User: The target is a Bacilli integron-associated effector binding protein domain-containing protein: MSKSIHGLKIRTNNQQLHPILDLWSRVPNMELKGAIYAVYFNYESDFTGDYDLLVGNETAKFEETILLNDGNYLEIPVKTASPSGVDEAWQKIWRDAKINQVRTYQTDFEYYAEDGSIKIFLSI
The starting design is a 92-residue minibinder: MKREVTKDFLLDQSKSAKSKPKSKDERPSIDIKVIQNGNIYKVTLKYKNVDKIYQNRALSLLIKEVLEEEFGITSDLKYEILKDGSILVSPL

This is the structural model for those sequences.
Amino acid sequence: MSKSIHGLKIRTNNQQLHPILDLWSRVPNMELKGAIYAVYFNYESDFTGDYDLLVGNETAKFEETILLNDGNYLEIPVKTASPSGVDEAWQKIWRDAKINQVRTYQTDFEYYAEDGSIKIFLSI
Amino acid sequence: MKREVTKDFLLDQSKSAKSKPKSKDERPSIDIKVIQNGNIYKVTLKYKNVDKIYQNRALSLLIKEVLEEEFGITSDLKYEILKDGSILVSPL
């Protein structure tokens, strides 16, 4: 059964860091309980183009929502519990030709577990 | 060549639109200090009232923004976390 994530949504790209930073600065005020999802979807093209980004979870009471793709995902754990770990993981994803060949850009997401672990899920 | 930059970021965290902040010292903030030594940038972050989830994602974006604006760095970055919590950053 597919998961519906509710939260705050923006449209941006990887060259415009201010909108992403602004979105994350508002996340503490959402008072989310449990795990947190950052969902990338509605890609214009690939990771070089525009996309929607929604941050939230399954139980948040926000009007914006996205249904996670019910297909297969490539799961990439983020090794370092540090400010840079997610950024380094994305950099490796973007440079990996085999990953680029299989990504479908339906829904991709970062999963922030309650235990502090972080994983990236890529639609394939 | 050595260069040092310090920036303070006050975060727009208030949920209550009808409450006025009592002081700037009560708002969440991040101090970022960057010391350039050649091609290596030592980043020290000091948090005040900042949620842990924000630290995990937004701070890498803050580091990238500061390096771009103050040092002109637009390339991908390599990070090394030191035991004292500071971060060595270098352009790839």
Where do they meet?

Model: The binder's first helix lies against target I20, L21 and W24 and reaches E110 and Y112. Its fourth strand runs past target S82, S84, D87 and Q91. All structures and binding outcomes here are computed, not measured.

User: Each step builds on the incumbent, the best design so far. Does L61K compromise binding relative to the start?

Model: Yes, it is predicted to, so the start stays. Binder L61 rests against target I20 from the helix, and with lysine no reliable pose emerges. A charge probably suits this hydrophobic patch poorly.

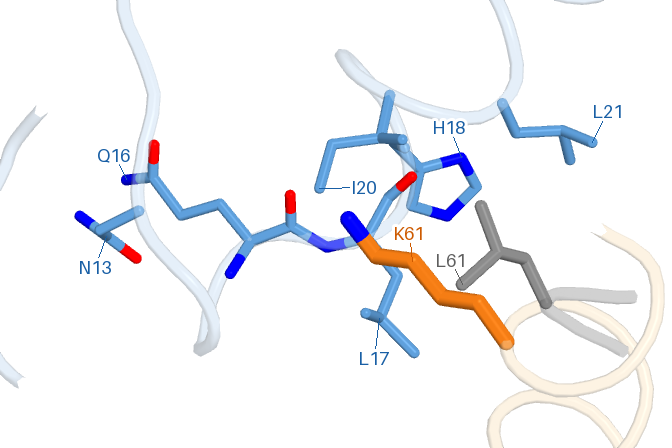
L61K overlaid on the earlier pose near target I20 and L21, with the old side chain gray, the new one orange and target residues blue. Here and below, any dashes link polar atoms that lie close in one sampled model; the text follows the consensus of the predictions, so the two can differ.

User: Indicate whether F9Y with I81D raises, lowers or preserves binding.

Model: The pair raises predicted binding and is kept. On the binder's first strand, F9 has no steady contact, whereas Y9 touches target H18 and L21 and hydrogen-bonds to D22. On the fourth strand, D81 hydrogen-bonds to target S82, where isoleucine only packs. Both new polar groups find partners, but the pose also shifts, and neither edit can take sole credit.

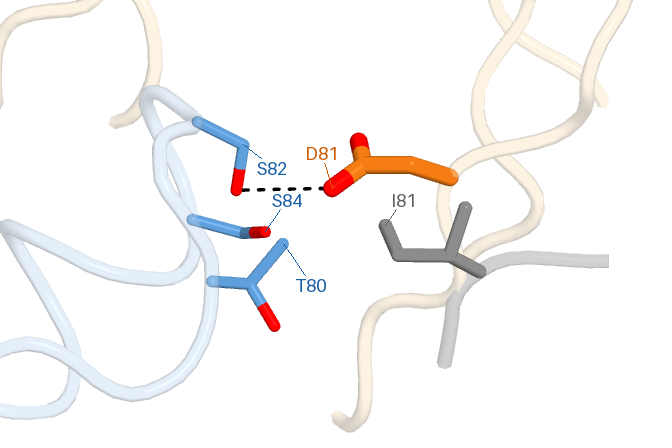
I81D beside target T80, S82 and S84.

User: Should D76P go into the affinity-maturation round?

Model: It is optional; predicted binding seems unaffected, and the incumbent stays. Proline removes this binder loop's salt bridge to target R95, which suggests that the bridge contributes little.

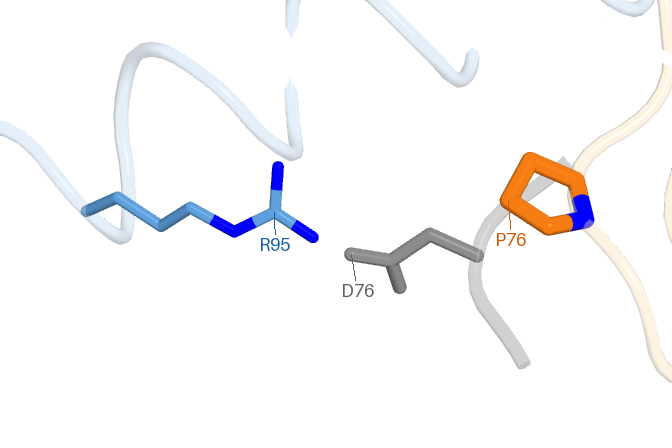
D76P beside target R95.

User: After Y9A, Y79R and D81E, does binding go down?

Model: Yes, it goes down in the prediction, so all are dropped. In the incumbent, binder Y9 meets target H18, L21 and D22, while binder Y79 and D81 meet target S84 and S82, respectively. The variant cannot be placed reliably. Losing two aromatic rings may matter, but no edit is isolated.

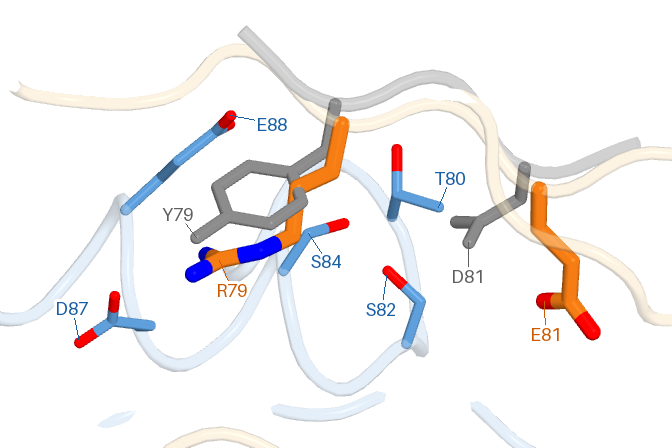
Y79R and D81E overlaid on the earlier pose near target S82, S84 and D87.

User: Would the L62E variant bind more weakly than the incumbent, or more strongly?

Model: More weakly, by the prediction, so leucine stays. Binder L62 sits in the helix against target L17 and L21, and glutamate leaves no dependable pose. Burying a carboxylate among leucines is probably costly.

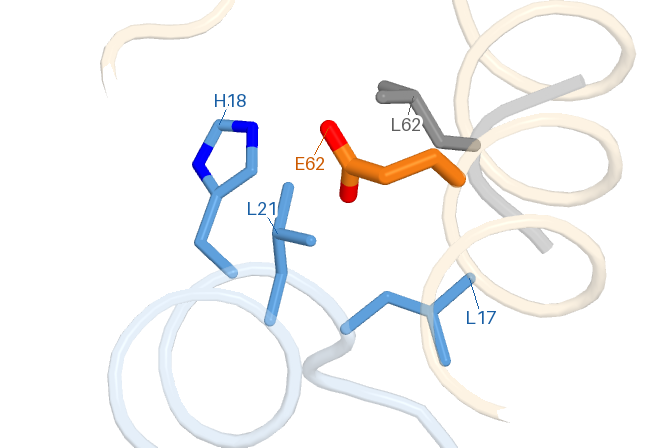
L62E beside target L17, H18 and L21.

User: Does binding survive Q13K, Q55R and D76N intact?

Model: Yes, predicted binding is about level, and the incumbent stays. In the binder's loops, K13 trades a hydrogen bond to the backbone of target S25 for a salt bridge with D22, and N76 touches target Q91 instead of pairing with R95. Helix position 55 loses contact with target S82 and P83. The pose shifts, and gains may offset losses.

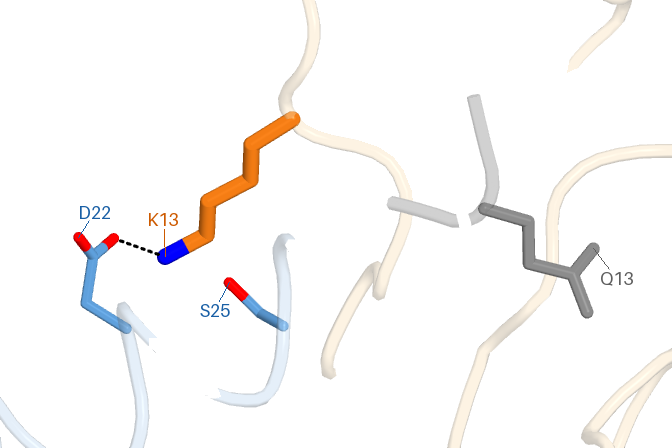
Q13K near target D22 and S25, with the old binder overlaid on the new pose.

User: Do N56S, R57K and L62P compromise binding?

Model: Yes, they are predicted to, and are set aside. In the incumbent, binder N56 touches target W24, binder R57 lies against target V86, D87, W90 and W94, and binder L62 meets target L17 and L21. The variant has no trustworthy pose. Proline may disrupt the helix, though these edits are not separated.

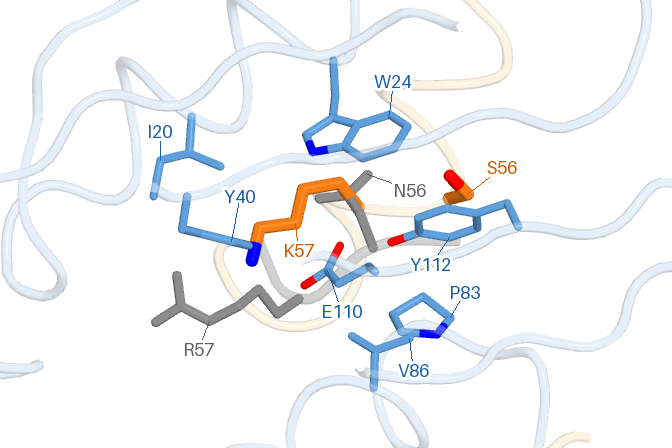
R57K and N56S overlaid on the earlier pose near target W24, V86 and E110.

User: Does A58L raise, lower or preserve binding?

Model: It raises predicted binding greatly and joins the incumbent. Binder A58 touches target I20 and L21, whereas leucine meets W24. The pose shifts: binder I53 gains target A35, I36 and Y112, while binder Y9 loses its contacts. The larger hydrophobic side chain plausibly seats the helix better against the tryptophan ring.

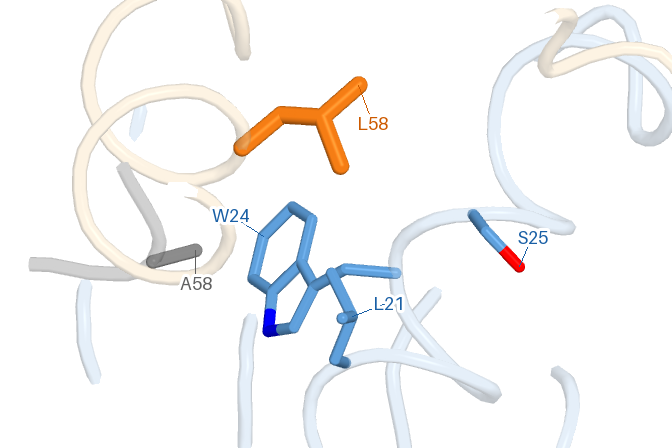
A58L near target L21, W24 and S25, with the old binder overlaid on the new pose.

User: Should L45I, L59V and L92Q go into affinity maturation?

Model: No; they seem to undermine predicted binding. Binder strand position 45 loses a faint contact with target P83, which V59 still touches from the helix. The binder's terminal Q92 gains a hydrogen bond to target Q91. Binder I53 loses target A35, A113 and E114, but the contacts give no clear cause.

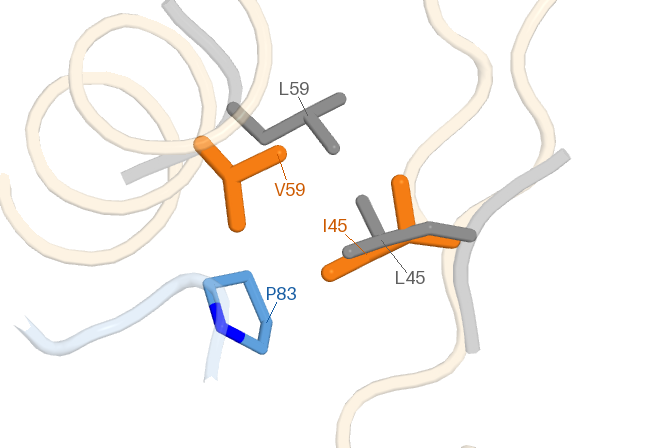
L59V and L45I beside target P83.

User: After E65V, does binding go down?

Model: Yes, modelled binding falls, and the incumbent stays. In the helix, binder E65 hydrogen-bonds to target H18 and touches L21. Valine lies against target L17, H18 and L21 but cannot make that bond, so leaving H18 without a polar partner may be the cost.

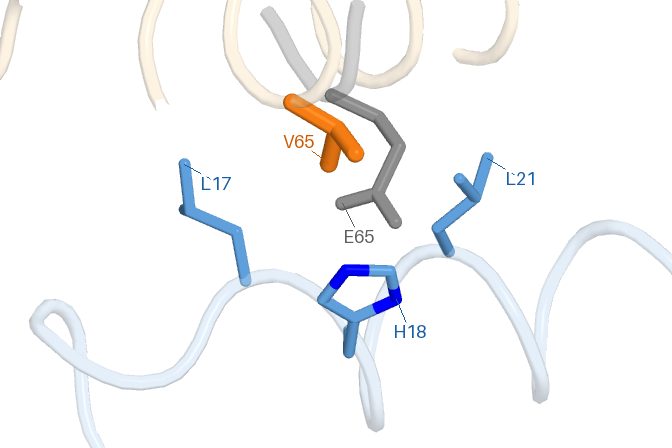
E65V beside target L17, H18 and L21.

User: Would a variant with K20N, I53L and R57N bind more weakly or more strongly?

Model: Far more weakly, the prediction says, so it is dropped. Binder loop position 20 has no steady contact either way. Binder L53 keeps target I36 but loses its other partners, including Y112. Binder N57 keeps target W24 but loses V86, Y112 and the salt bridge to E110. A short, neutral side chain there is a plausible cause, though not an isolated one.

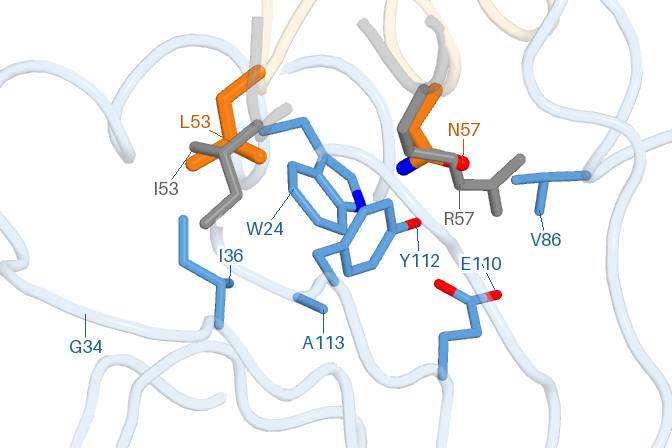
I53L and R57N beside target W24, I36, E110 and Y112.

User: Does binding survive E69D and D76Q intact?

Model: Yes, it is computed to be about the same, so the incumbent stays. Binder E69 only grazes target H18 from the helix, while D69 hydrogen-bonds to it. Binder Q76 keeps the contact with target Q91 and adds a hydrogen bond to R95. The extra bonds bring no evident gain here.

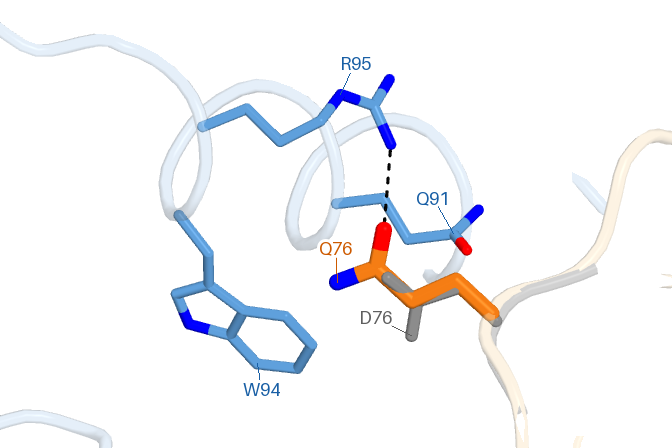
D76Q beside target Q91, W94 and R95.

User: Do I53V, R57E and E65F compromise binding?

Model: Yes, severely in the prediction, and none is kept. Binder V53 retains only target I36 and Y112, and binder F65 cannot hydrogen-bond to target H18. Binder E57 puts a negative charge beside target E110, where arginine forms a salt bridge. That repulsion probably contributes, alongside the other losses.

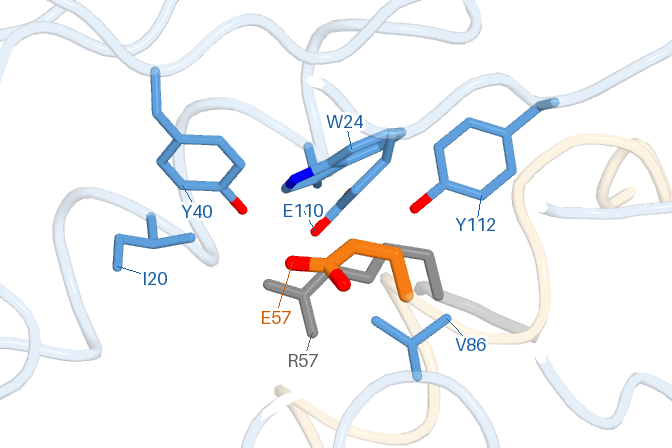
R57E beside target W24, E110 and Y112.

User: Indicate whether N56S alone raises, lowers or preserves binding.

Model: It lowers predicted binding, so asparagine stays. Binder N56 now hydrogen-bonds to the backbone of target T80 and S82. Serine keeps only the contact with target P83, probably because it is too short to reach those backbone groups.

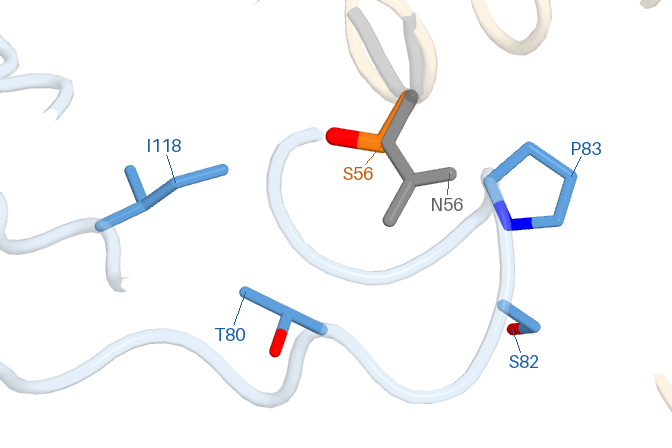
N56S beside target T80, S82 and P83.

User: Should L59G go into affinity maturation?

Model: Yes; it seems to boost predicted binding and is carried forward. Binder L59 rests on target P83, which glycine hardly reaches. Elsewhere, binder Y9, L11 and N56 gain target L21, S25 and I118, respectively, while binder I53 loses some contacts. Removing the side chain may let the binder settle differently, but the contacts do not clearly explain the gain.

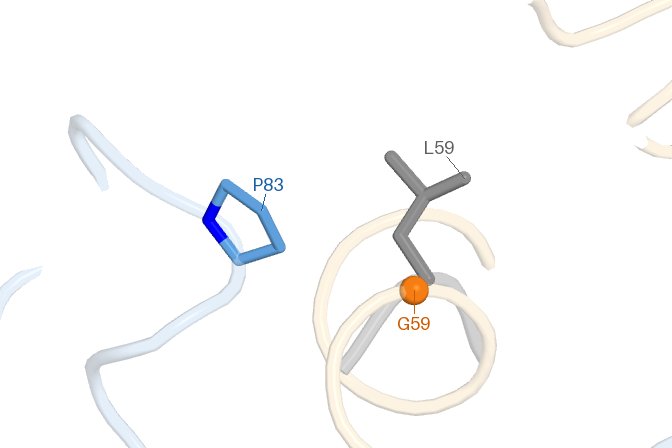
L59G beside target P83.

User: After R57K, E65V and E69D, does binding go down?

Model: No, predicted binding goes up instead, making this the incumbent. Like arginine, binder K57 touches target W24 and Y112 and pairs with E110; it loses V86 but hydrogen-bonds to Y40. Binder V65 lies against target L17, H18 and L21, while binder D69 takes over the hydrogen bond to H18. That handover may explain why E65V fares differently in this company, though no single edit earns the credit.

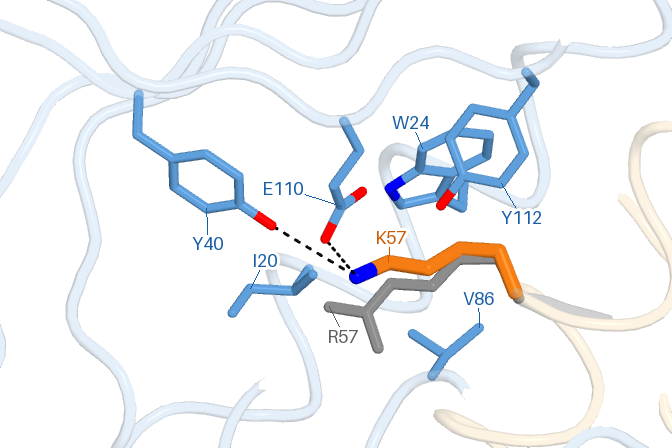
R57K beside target W24, Y40, E110 and Y112.

User: Would K57F with D69N bind more weakly or more strongly?

Model: Much more weakly, as modelled, so the incumbent stays. Binder F57 touches target W24, V27 and Y112 but loses the bonds to E110 and Y40. Binder N69 only brushes target H18. Hydrophobic contact apparently cannot replace the polar interactions lost at these two positions.

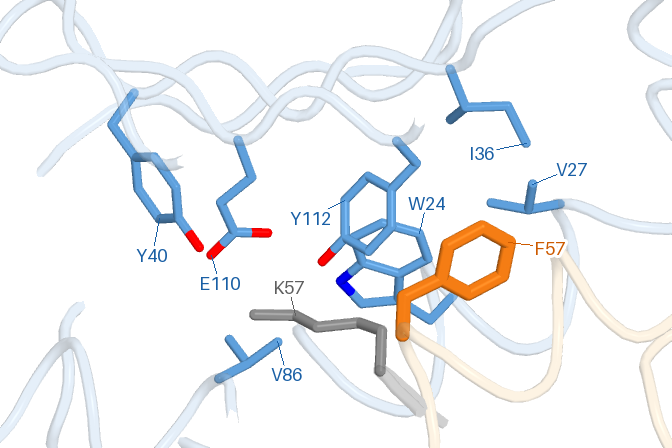
K57F beside target W24, V27, Y40, E110 and Y112.

User: Does binding survive L62Y, D76E and D81R intact?

Model: No, predicted binding weakens sharply, and the edits are dropped. In the incumbent, binder L62 grazes target L21, binder D76 touches target Q91, and binder D81 hydrogen-bonds to target S82 and S84. The variant has no reliable pose. Tyrosine may crowd the helix face, and arginine may fit poorly beside the serines, but the cause is unresolved.

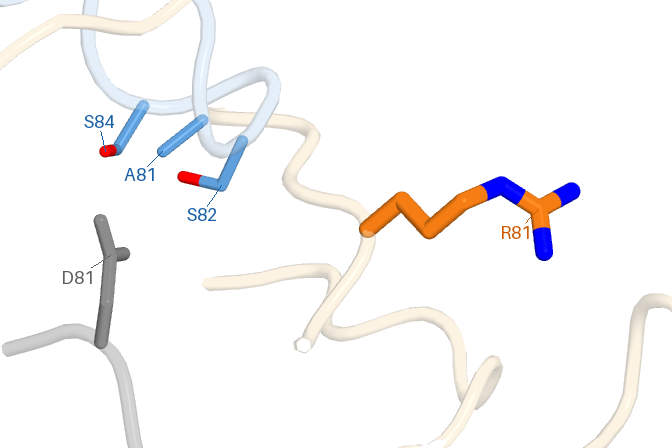
D81R overlaid on the earlier pose near target A81, S82 and S84.

User: Do N56H and S60R compromise binding?

Model: Yes, they are predicted to, and neither is kept. Binder H56 loses the hydrogen bond to the backbone of target T80. Binder S60 only touches target P83, while R60 also bonds to its backbone and forms a salt bridge with D87. Those gains apparently fail to offset the losses, which include the bond from binder K57 to target Y40.

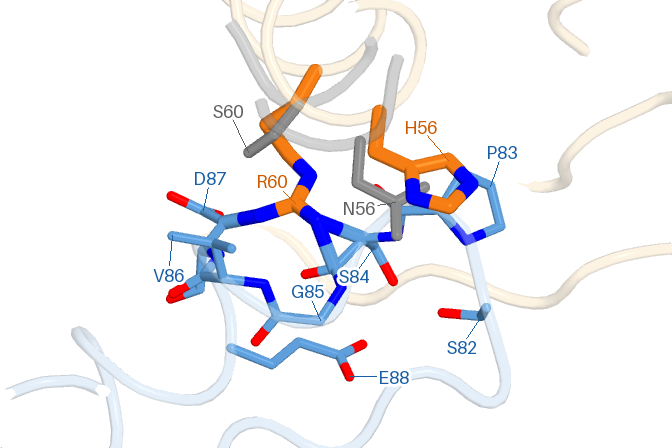
S60R and N56H beside target S82, P83 and D87.

User: Which design ranks best overall?

Model: The one carrying F9Y, R57K, A58L, L59G, E65V, E69D and I81D. It is predicted to bind far better than the start, with a confidently modelled interface. Its sequence is: MKREVTKDYLLDQSKSAKSKPKSKDERPSIDIKVIQNGNIYKVTLKYKNVDKIYQNKLGSLLIKVVLEDEFGITSDLKYEDLKDGSILVSPL

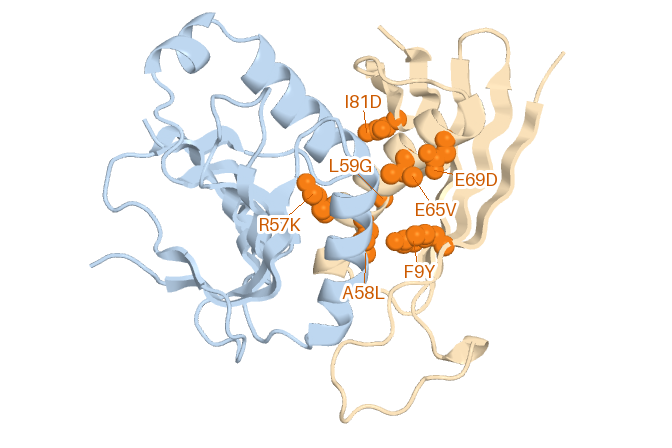
The whole final complex, with the target pale blue, the binder pale orange and side chains that differ from the start as orange spheres.

User: What does this target want from a binder?

Model: The predictions favor a helix with a hydrophobic face against target L17, I20, L21 and W24. Leucine at binder positions 58, 61 and 62 has support from single edits. They also favor a long, positive side chain, lysine or arginine, at binder 57 to pair with target E110, with binder I53 nearby against target I36 and Y112.

Around that core, they favor asparagine at binder 56 for the backbone of target T80, and glycine over leucine at binder 59. Target H18 appears to want a hydrogen-bond partner, either binder E65 or, alongside V65, D69. Binder Y9 and D81 are supported only as a pair, with D81 bonding to target S82 and S84, while binder 76 tolerates several side chains.

The predictions disfavor lysine at binder 61, glutamate at 62, serine at 56, and valine at 65 without another partner for target H18. Neutral or acidic residues at binder 57 and proline or tyrosine at 62 also look best avoided, though that evidence comes from combined edits.